# Editing a helical minibinder against a DUF892 family protein

The starting design was a 65-residue, three-helix minibinder set against the helices of a DUF892 family protein from Pseudomonadota. All structures and binding effects described here were computed and would need experimental confirmation.

Target: MSAPDSLKEVYLDELKDLWSANDQMTKAIRTLSPKIHDKKLKELFDGATGGIETHTATIKGLIEASGGEVEPEHCKGMEGLVREALKHGTKEAPEDEELLDLVLIAQFQRMSHYGVTGFGTAAAYASALGLKDDAKQLKAIVADIYRGDEVSSKQGERLARLAAKHEAADA

Starting design: MTIQEEIRAKLRELAEAGDVDGMLPAMFDLNQLIIENLDFSPEEKARKVAANERMKAKTEAVIQQ

Computed backbone of the complex, before any changes:
Amino acid sequence: MSAPDSLKEVYLDELKDLWSANDQMTKAIRTLSPKIHDKKLKELFDGATGGIETHTATIKGLIEASGGEVEPEHCKGMEGLVREALKHGTKEAPEDEELLDLVLIAQFQRMSHYGVTGFGTAAAYASALGLKDDAKQLKAIVADIYRGDEVSSKQGERLARLAAKHEAADA
Amino acid sequence: MTIQEEIRAKLRELAEAGDVDGMLPAMFDLNQLIIENLDFSPEEKARKVAANERMKAKTEAVIQQ
């Protein structure tokens, strides 16, 4: 990514980066979802891709409305997070299905919070540029991500308690 | 440059270096500031800040192992 010459270029670059990040995250979720054993967790992962695709459609509209080229730019940050998620969810995955589900929740939440960072940053840029409608839409996306994160945390707490109960029974 | 811009620049630098372990704390630090600018009630903001702190702590515990 070359150095931008204006705040508008910084904003457009951030939106293009987020598009790439969302695409990478969606692909990672689709790769990892078949490895999930808990049905509720699998539904959460499968449902998340639709939400992420909706957020990506919003990004494309915002780029176009600002006169930017409607194209993504590769996101190195999400690339790193995806590599870690795939490593822990496949190559270095625990054999125990309950532990694997917990690993996948943790990796999913890391990627989700990177989205909070990106969309939150883009919202701040939109506000500084006076793009009030853009900022509102981006903040709504951050709110959506946090709602999904709350559900993920509840699933993680449930599955952690189940795993602990099973370990105590086996001792 | 604002504190948010400084953290964002650090995050980008760490991402370019492939330093995921460094990225995660910076990401959560930035997210604390982002929460304050969102249209949540004070109670909702407090819950999200607390959740963010718990996740950052989990990340730091793993890094130190």

Binder helix 2 supplied most of the interface, running from target G80 and E84 past H113 and T117 to Y146. On one side, R8 of helix 1 formed a salt bridge with target E14. On the other, helix 3 and the loop before it rested against target Y146.

## L38P/K48L

Binder L38, in the loop, touched target K139, V142 and Y146, while K48 of helix 3 lay against Y146. The L38P/K48L variant was predicted to bind far worse and was dropped. L48 still reached Y146, but P38 had no stable partner. Proline may have distorted the loop, although neither edit was tested alone.

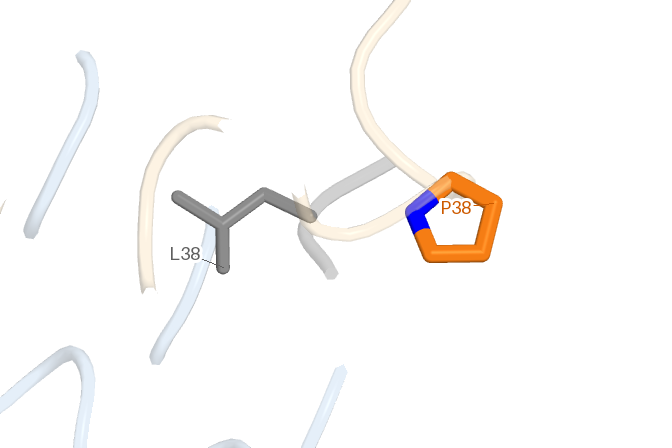
L38P with the old binder overlaid on the new pose, old side chain gray and new orange; target residues, blue in close-ups, are too distant to appear. Dashes in these pictures mark polar contacts in a single prediction; the text counts only contacts that most of the models share.

## Q4I

Binder Q4, in helix 1, had no lasting contact with the target. Q4I seemed favorable to predicted binding and was carried forward. I4 only grazed target T121 and A124, but binder M1 now met target A124 and Y125, and binder L11 met target Y114. The hydrophobic replacement may have seated the whole helix better.

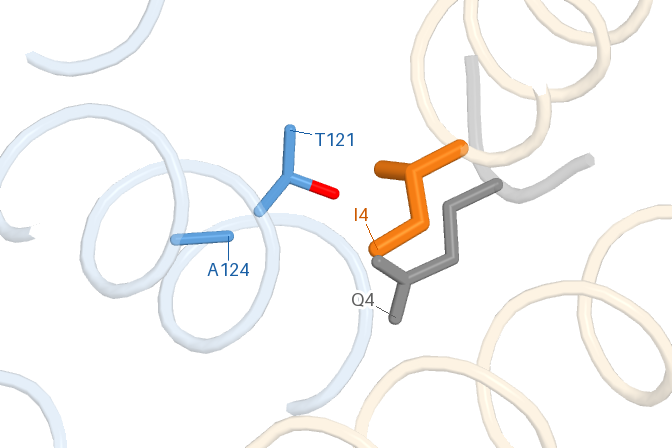
Q4I beside target T121 and A124.

## R8E/E16R

In helix 1, binder R8 paired with target E14 and D17 and touched T121, while binder E16 leaned on target K76. Following R8E/E16R, modelled binding was greatly impaired, and both edits were discarded. E8 merely brushed target V10 and Y125, and R16 held no contact. Replacing a positive charge with a negative one near two acids is a likely cause, though E16R may have contributed.

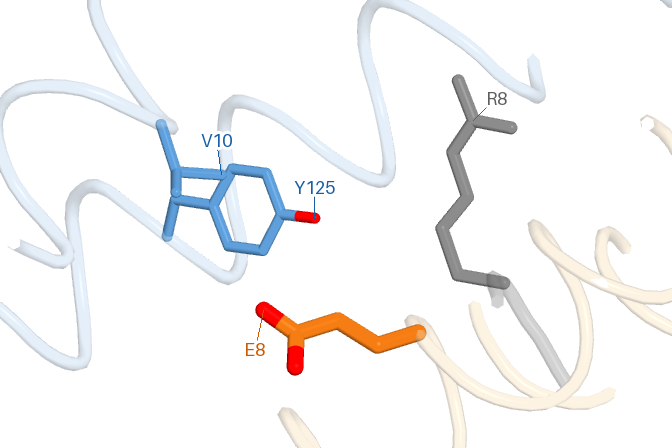
R8E with target V10 and Y125, the old binder overlaid on the new pose.

## N31G/K48Y

Binder N31, in helix 2, touched target V116 and hydrogen-bonded to the H113 and T117 backbones and the T117 side chain. Binder K48 touched target Y146. The N31G/K48Y variant brought no predicted gain or loss and was not kept. G31 lost those bonds, while Y48 covered target A143 and Y146, so opposing effects may have cancelled.

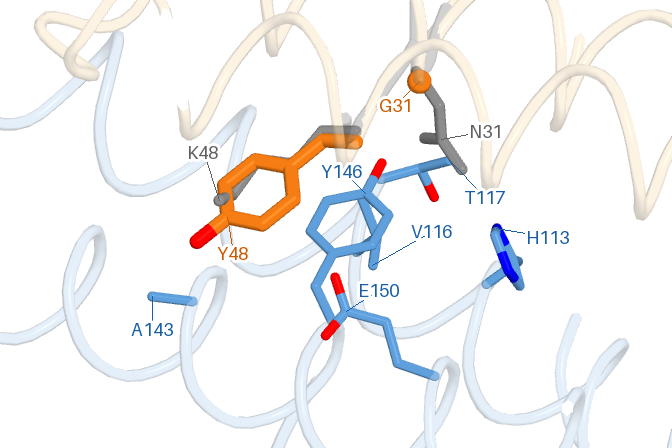
N31G/K48Y with target H113, V116, T117, A143, Y146 and E150.

## K58E

Binder K58, in helix 3, only grazed target Q109. Placed in the best design so far, K58E seemed inconsequential for predicted binding and was left out. E58 found no stable partner, suggesting that little was at stake here.

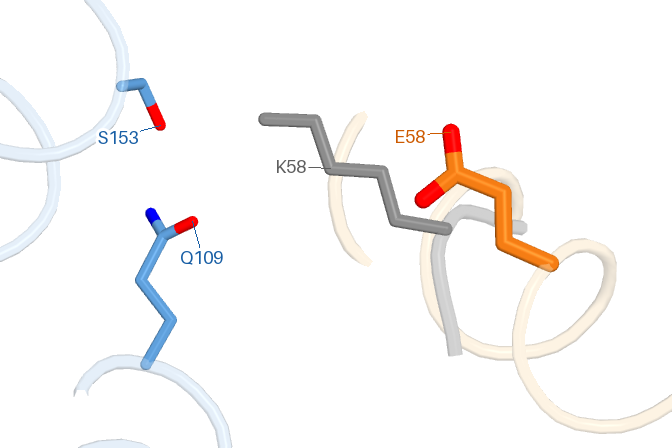
K58E near target Q109 and S153.

## N31G

This candidate changed only binder N31, the hydrogen-bonding partner of target H113 and T117. Following N31G, computed binding was impaired, so asparagine stayed. G31 barely reached target V116, T117 and Y146. Lost hydrogen bonds and glycine's weak helix preference could explain the decline, which suggests that K48Y had compensated in the earlier pair.

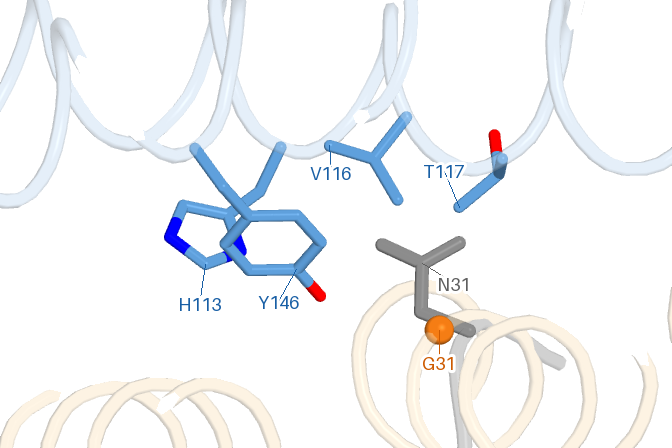
N31G with target H113, V116, T117 and Y146.

## L30Y/L38W

Binder L30, in helix 2, rested on target T117, and loop residue L38 on target V142. The L30Y/L38W variant was predicted to bind far worse and was dropped. Y30 hydrogen-bonded to target T121, and W38 spread across G120, A123, K139 and V142. However, binder M1 lost its packing and R8 its bridge to target D17. The added bulk may have displaced helix 1, a reminder to look beyond the edited residues.

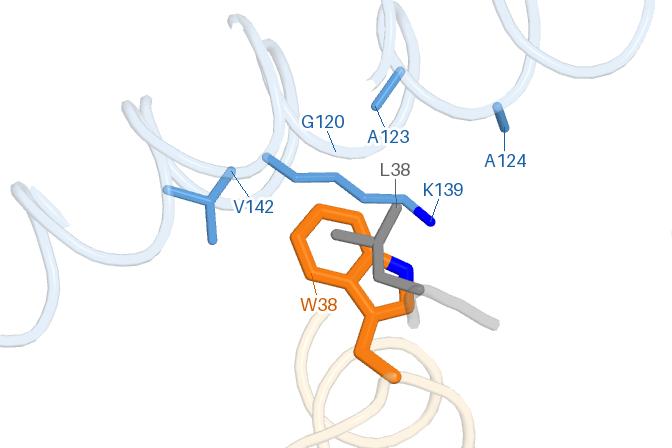
L38W with target G120, A123, A124, K139 and V142.

## I35F

Binder I35, late in helix 2, sat against target Y146. I35F appeared strongly unfavorable to predicted binding and was rejected. F35 touched both V116 and Y146, while the binder loop lost its L38 contact with target V142 and its F40 contact with A143. The ring may have been too bulky, but similar loop shifts accompanied the neutral N31G/K48Y, so the contacts leave the large decline unexplained.

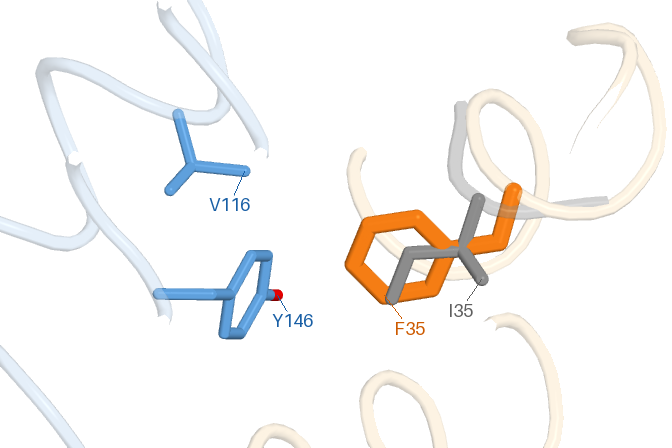
I35F beside target V116 and Y146.

## L24Y/K48M

Binder L24, in helix 2, touched target R110, and binder K48 touched target Y146. Following L24Y/K48M, the complex showed improved predicted binding, and both edits joined Q4I in the best design so far. Y24 added target L81, M48 added target A143, and binder T59 gained a hydrogen bond to R110. Broader packing probably helped, though the credit cannot be divided between the edits.

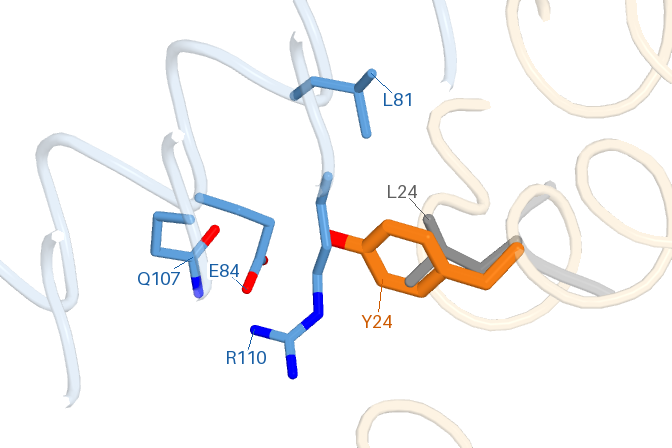
L24Y with target L81, E84, Q107 and R110.

## E16Y/A51V

Binder E16 lay against target K76, and A51 of helix 3 against target Y146. The E16Y/A51V variant was expected to bind worse and was dropped. Both replacements kept the same partners, so the contacts offer no explanation. Valine's lower helix preference is one possibility.

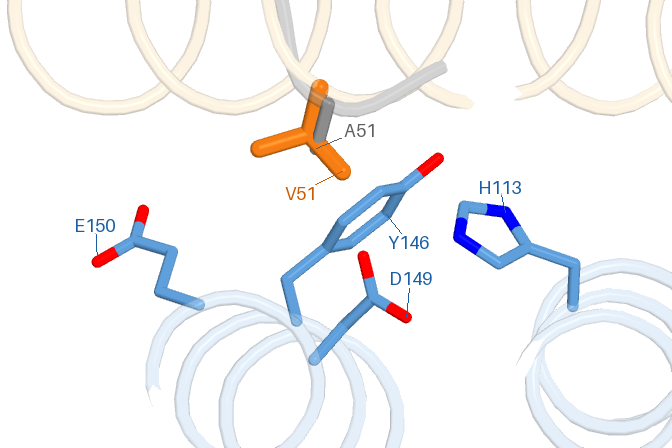
A51V with target H113, Y146, D149 and E150.

## E5Y/M48K

Binder E5, in helix 1, touched target Y125, while M48 spanned target A143 and Y146. E5Y/M48K seemed to make no difference to modelled binding and was not adopted. Y5 added target V10, and K48 gave up A143. Either the effects balanced or neither mattered much.

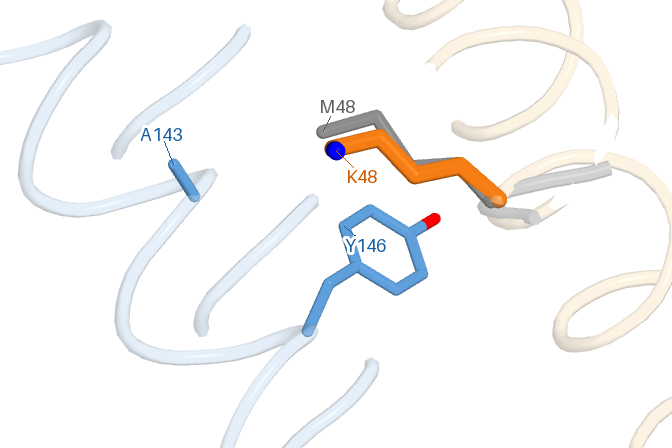
M48K beside target A143 and Y146.

## R12K

Binder R12, in helix 1, formed a salt bridge with target E14. Following R12K, predicted binding was essentially unchanged, and arginine stayed. K12 preserved the bridge, suggesting that either positive side chain could serve.

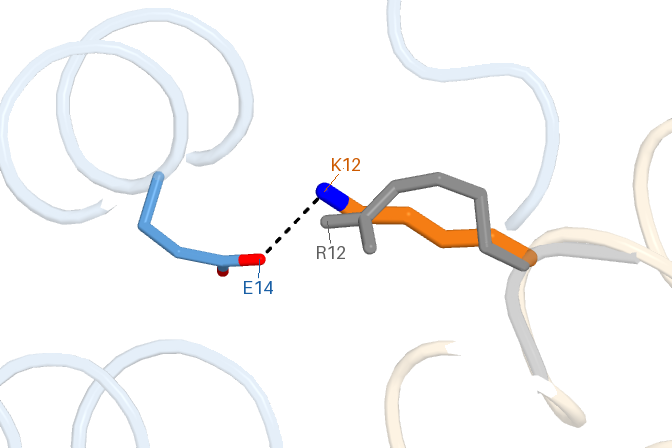
R12K beside target E14.

## F40Y/N52L

Binder F40, in the loop, nestled against target K139, V142 and A143, while N52 of helix 3 skimmed target H113 and Y146. The F40Y/N52L variant was computed to bind worse and was dropped. Y40 hydrogen-bonded to the K139 backbone but left A143, and L52 only brushed H113. Binder L11, F28 and I35 also lost packing, which may have outweighed the new bond.

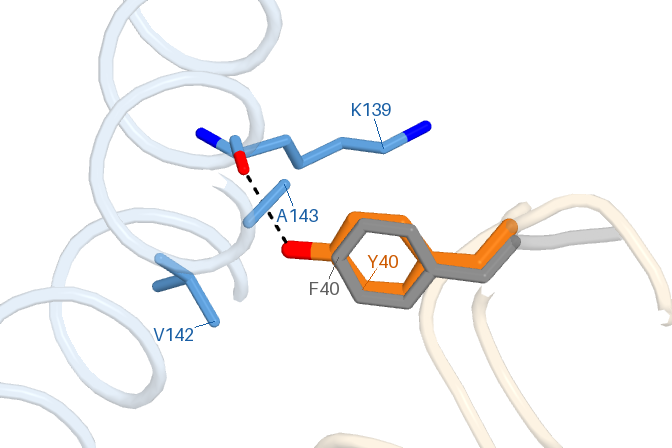
F40Y with target K139, V142 and A143.

## I35L

Binder I35 rested on target Y146. I35L appeared neutral for predicted binding and was not retained. L35 kept that contact. Together with I35F, this suggests that the site tolerates a similarly sized aliphatic side chain more readily than a ring.

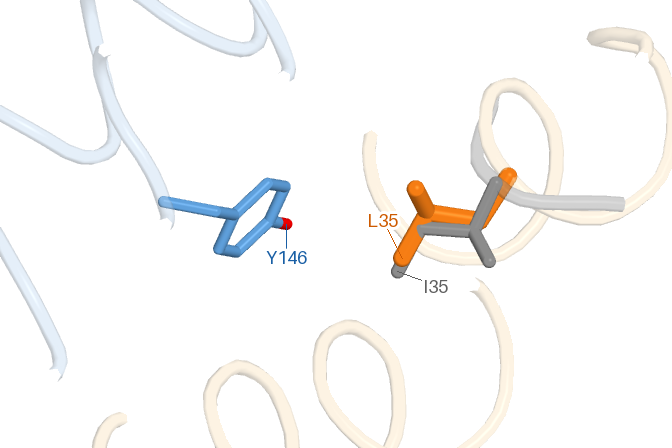
I35L beside target Y146.

## M48I

Binder M48 lay across target A143 and Y146. Following M48I, modelled binding was impaired, so methionine stayed. I48 reached only Y146. Lysine had also missed A143 in the neutral E5Y/M48K pair, so isoleucine's branching near the helix backbone may matter as well as its shorter reach.

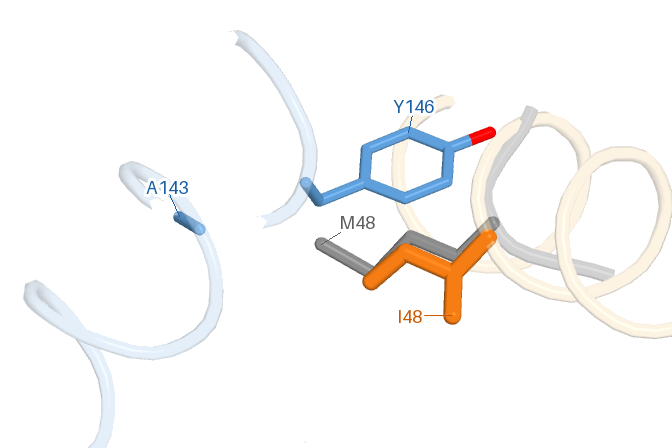
M48I beside target A143 and Y146.

## K58E alongside Y24 and M48

In the best design so far, binder K58 lightly touched target Q109 and R110. The K58E variant gave neither gain nor loss in predicted binding and was left out. This time E58 formed a salt bridge with R110. The cost of taking charged groups away from water may have offset their attraction.

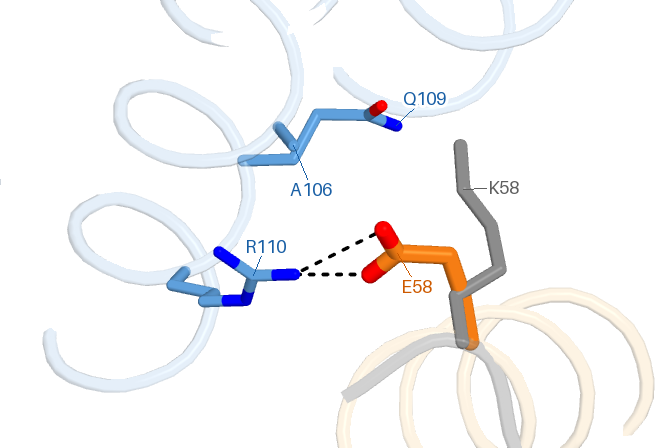
K58E with target A106, Q109 and R110.

## Q4I/L24Y/K48M

The best design overall carried Q4I/L24Y/K48M. It was predicted to bind far better than the starting design, and its interface was modelled with confidence.

Final design: MTIIEEIRAKLRELAEAGDVDGMYPAMFDLNQLIIENLDFSPEEKARMVAANERMKAKTEAVIQQ

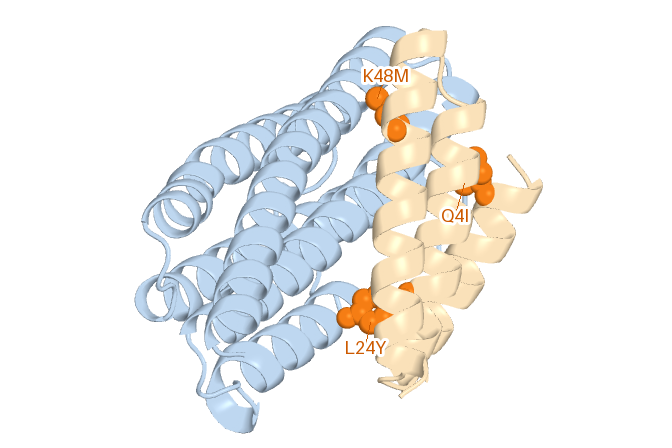
The final complex, with the target pale blue, the binder pale orange and side chains that differ from the start as orange spheres.

## What this target wants from a binder

The predictions favored an interface centered on binder helix 2, with hydrophobic side chains surrounding an N31 that hydrogen-bonded to target H113 and T117. Position 35 suited isoleucine or leucine against target Y146. On helix 1, they favored isoleucine at 4 and retaining positive charge toward target E14 and D17, with arginine at 8 and either arginine or lysine at 12. Tyrosine at 24, against target L81 and R110, was favored together with methionine at 48, across target A143 and Y146.

The predictions argued against glycine at 31 on its own, phenylalanine at 35 and isoleucine at 48. Pairs that reversed the charges at 8 and 16, replaced loop residues L38 or F40, or enlarged 16 and 51 also fared poorly, though individual blame remained uncertain. Extra contacts at an edited position did not ensure better predicted binding, especially when packing was lost elsewhere.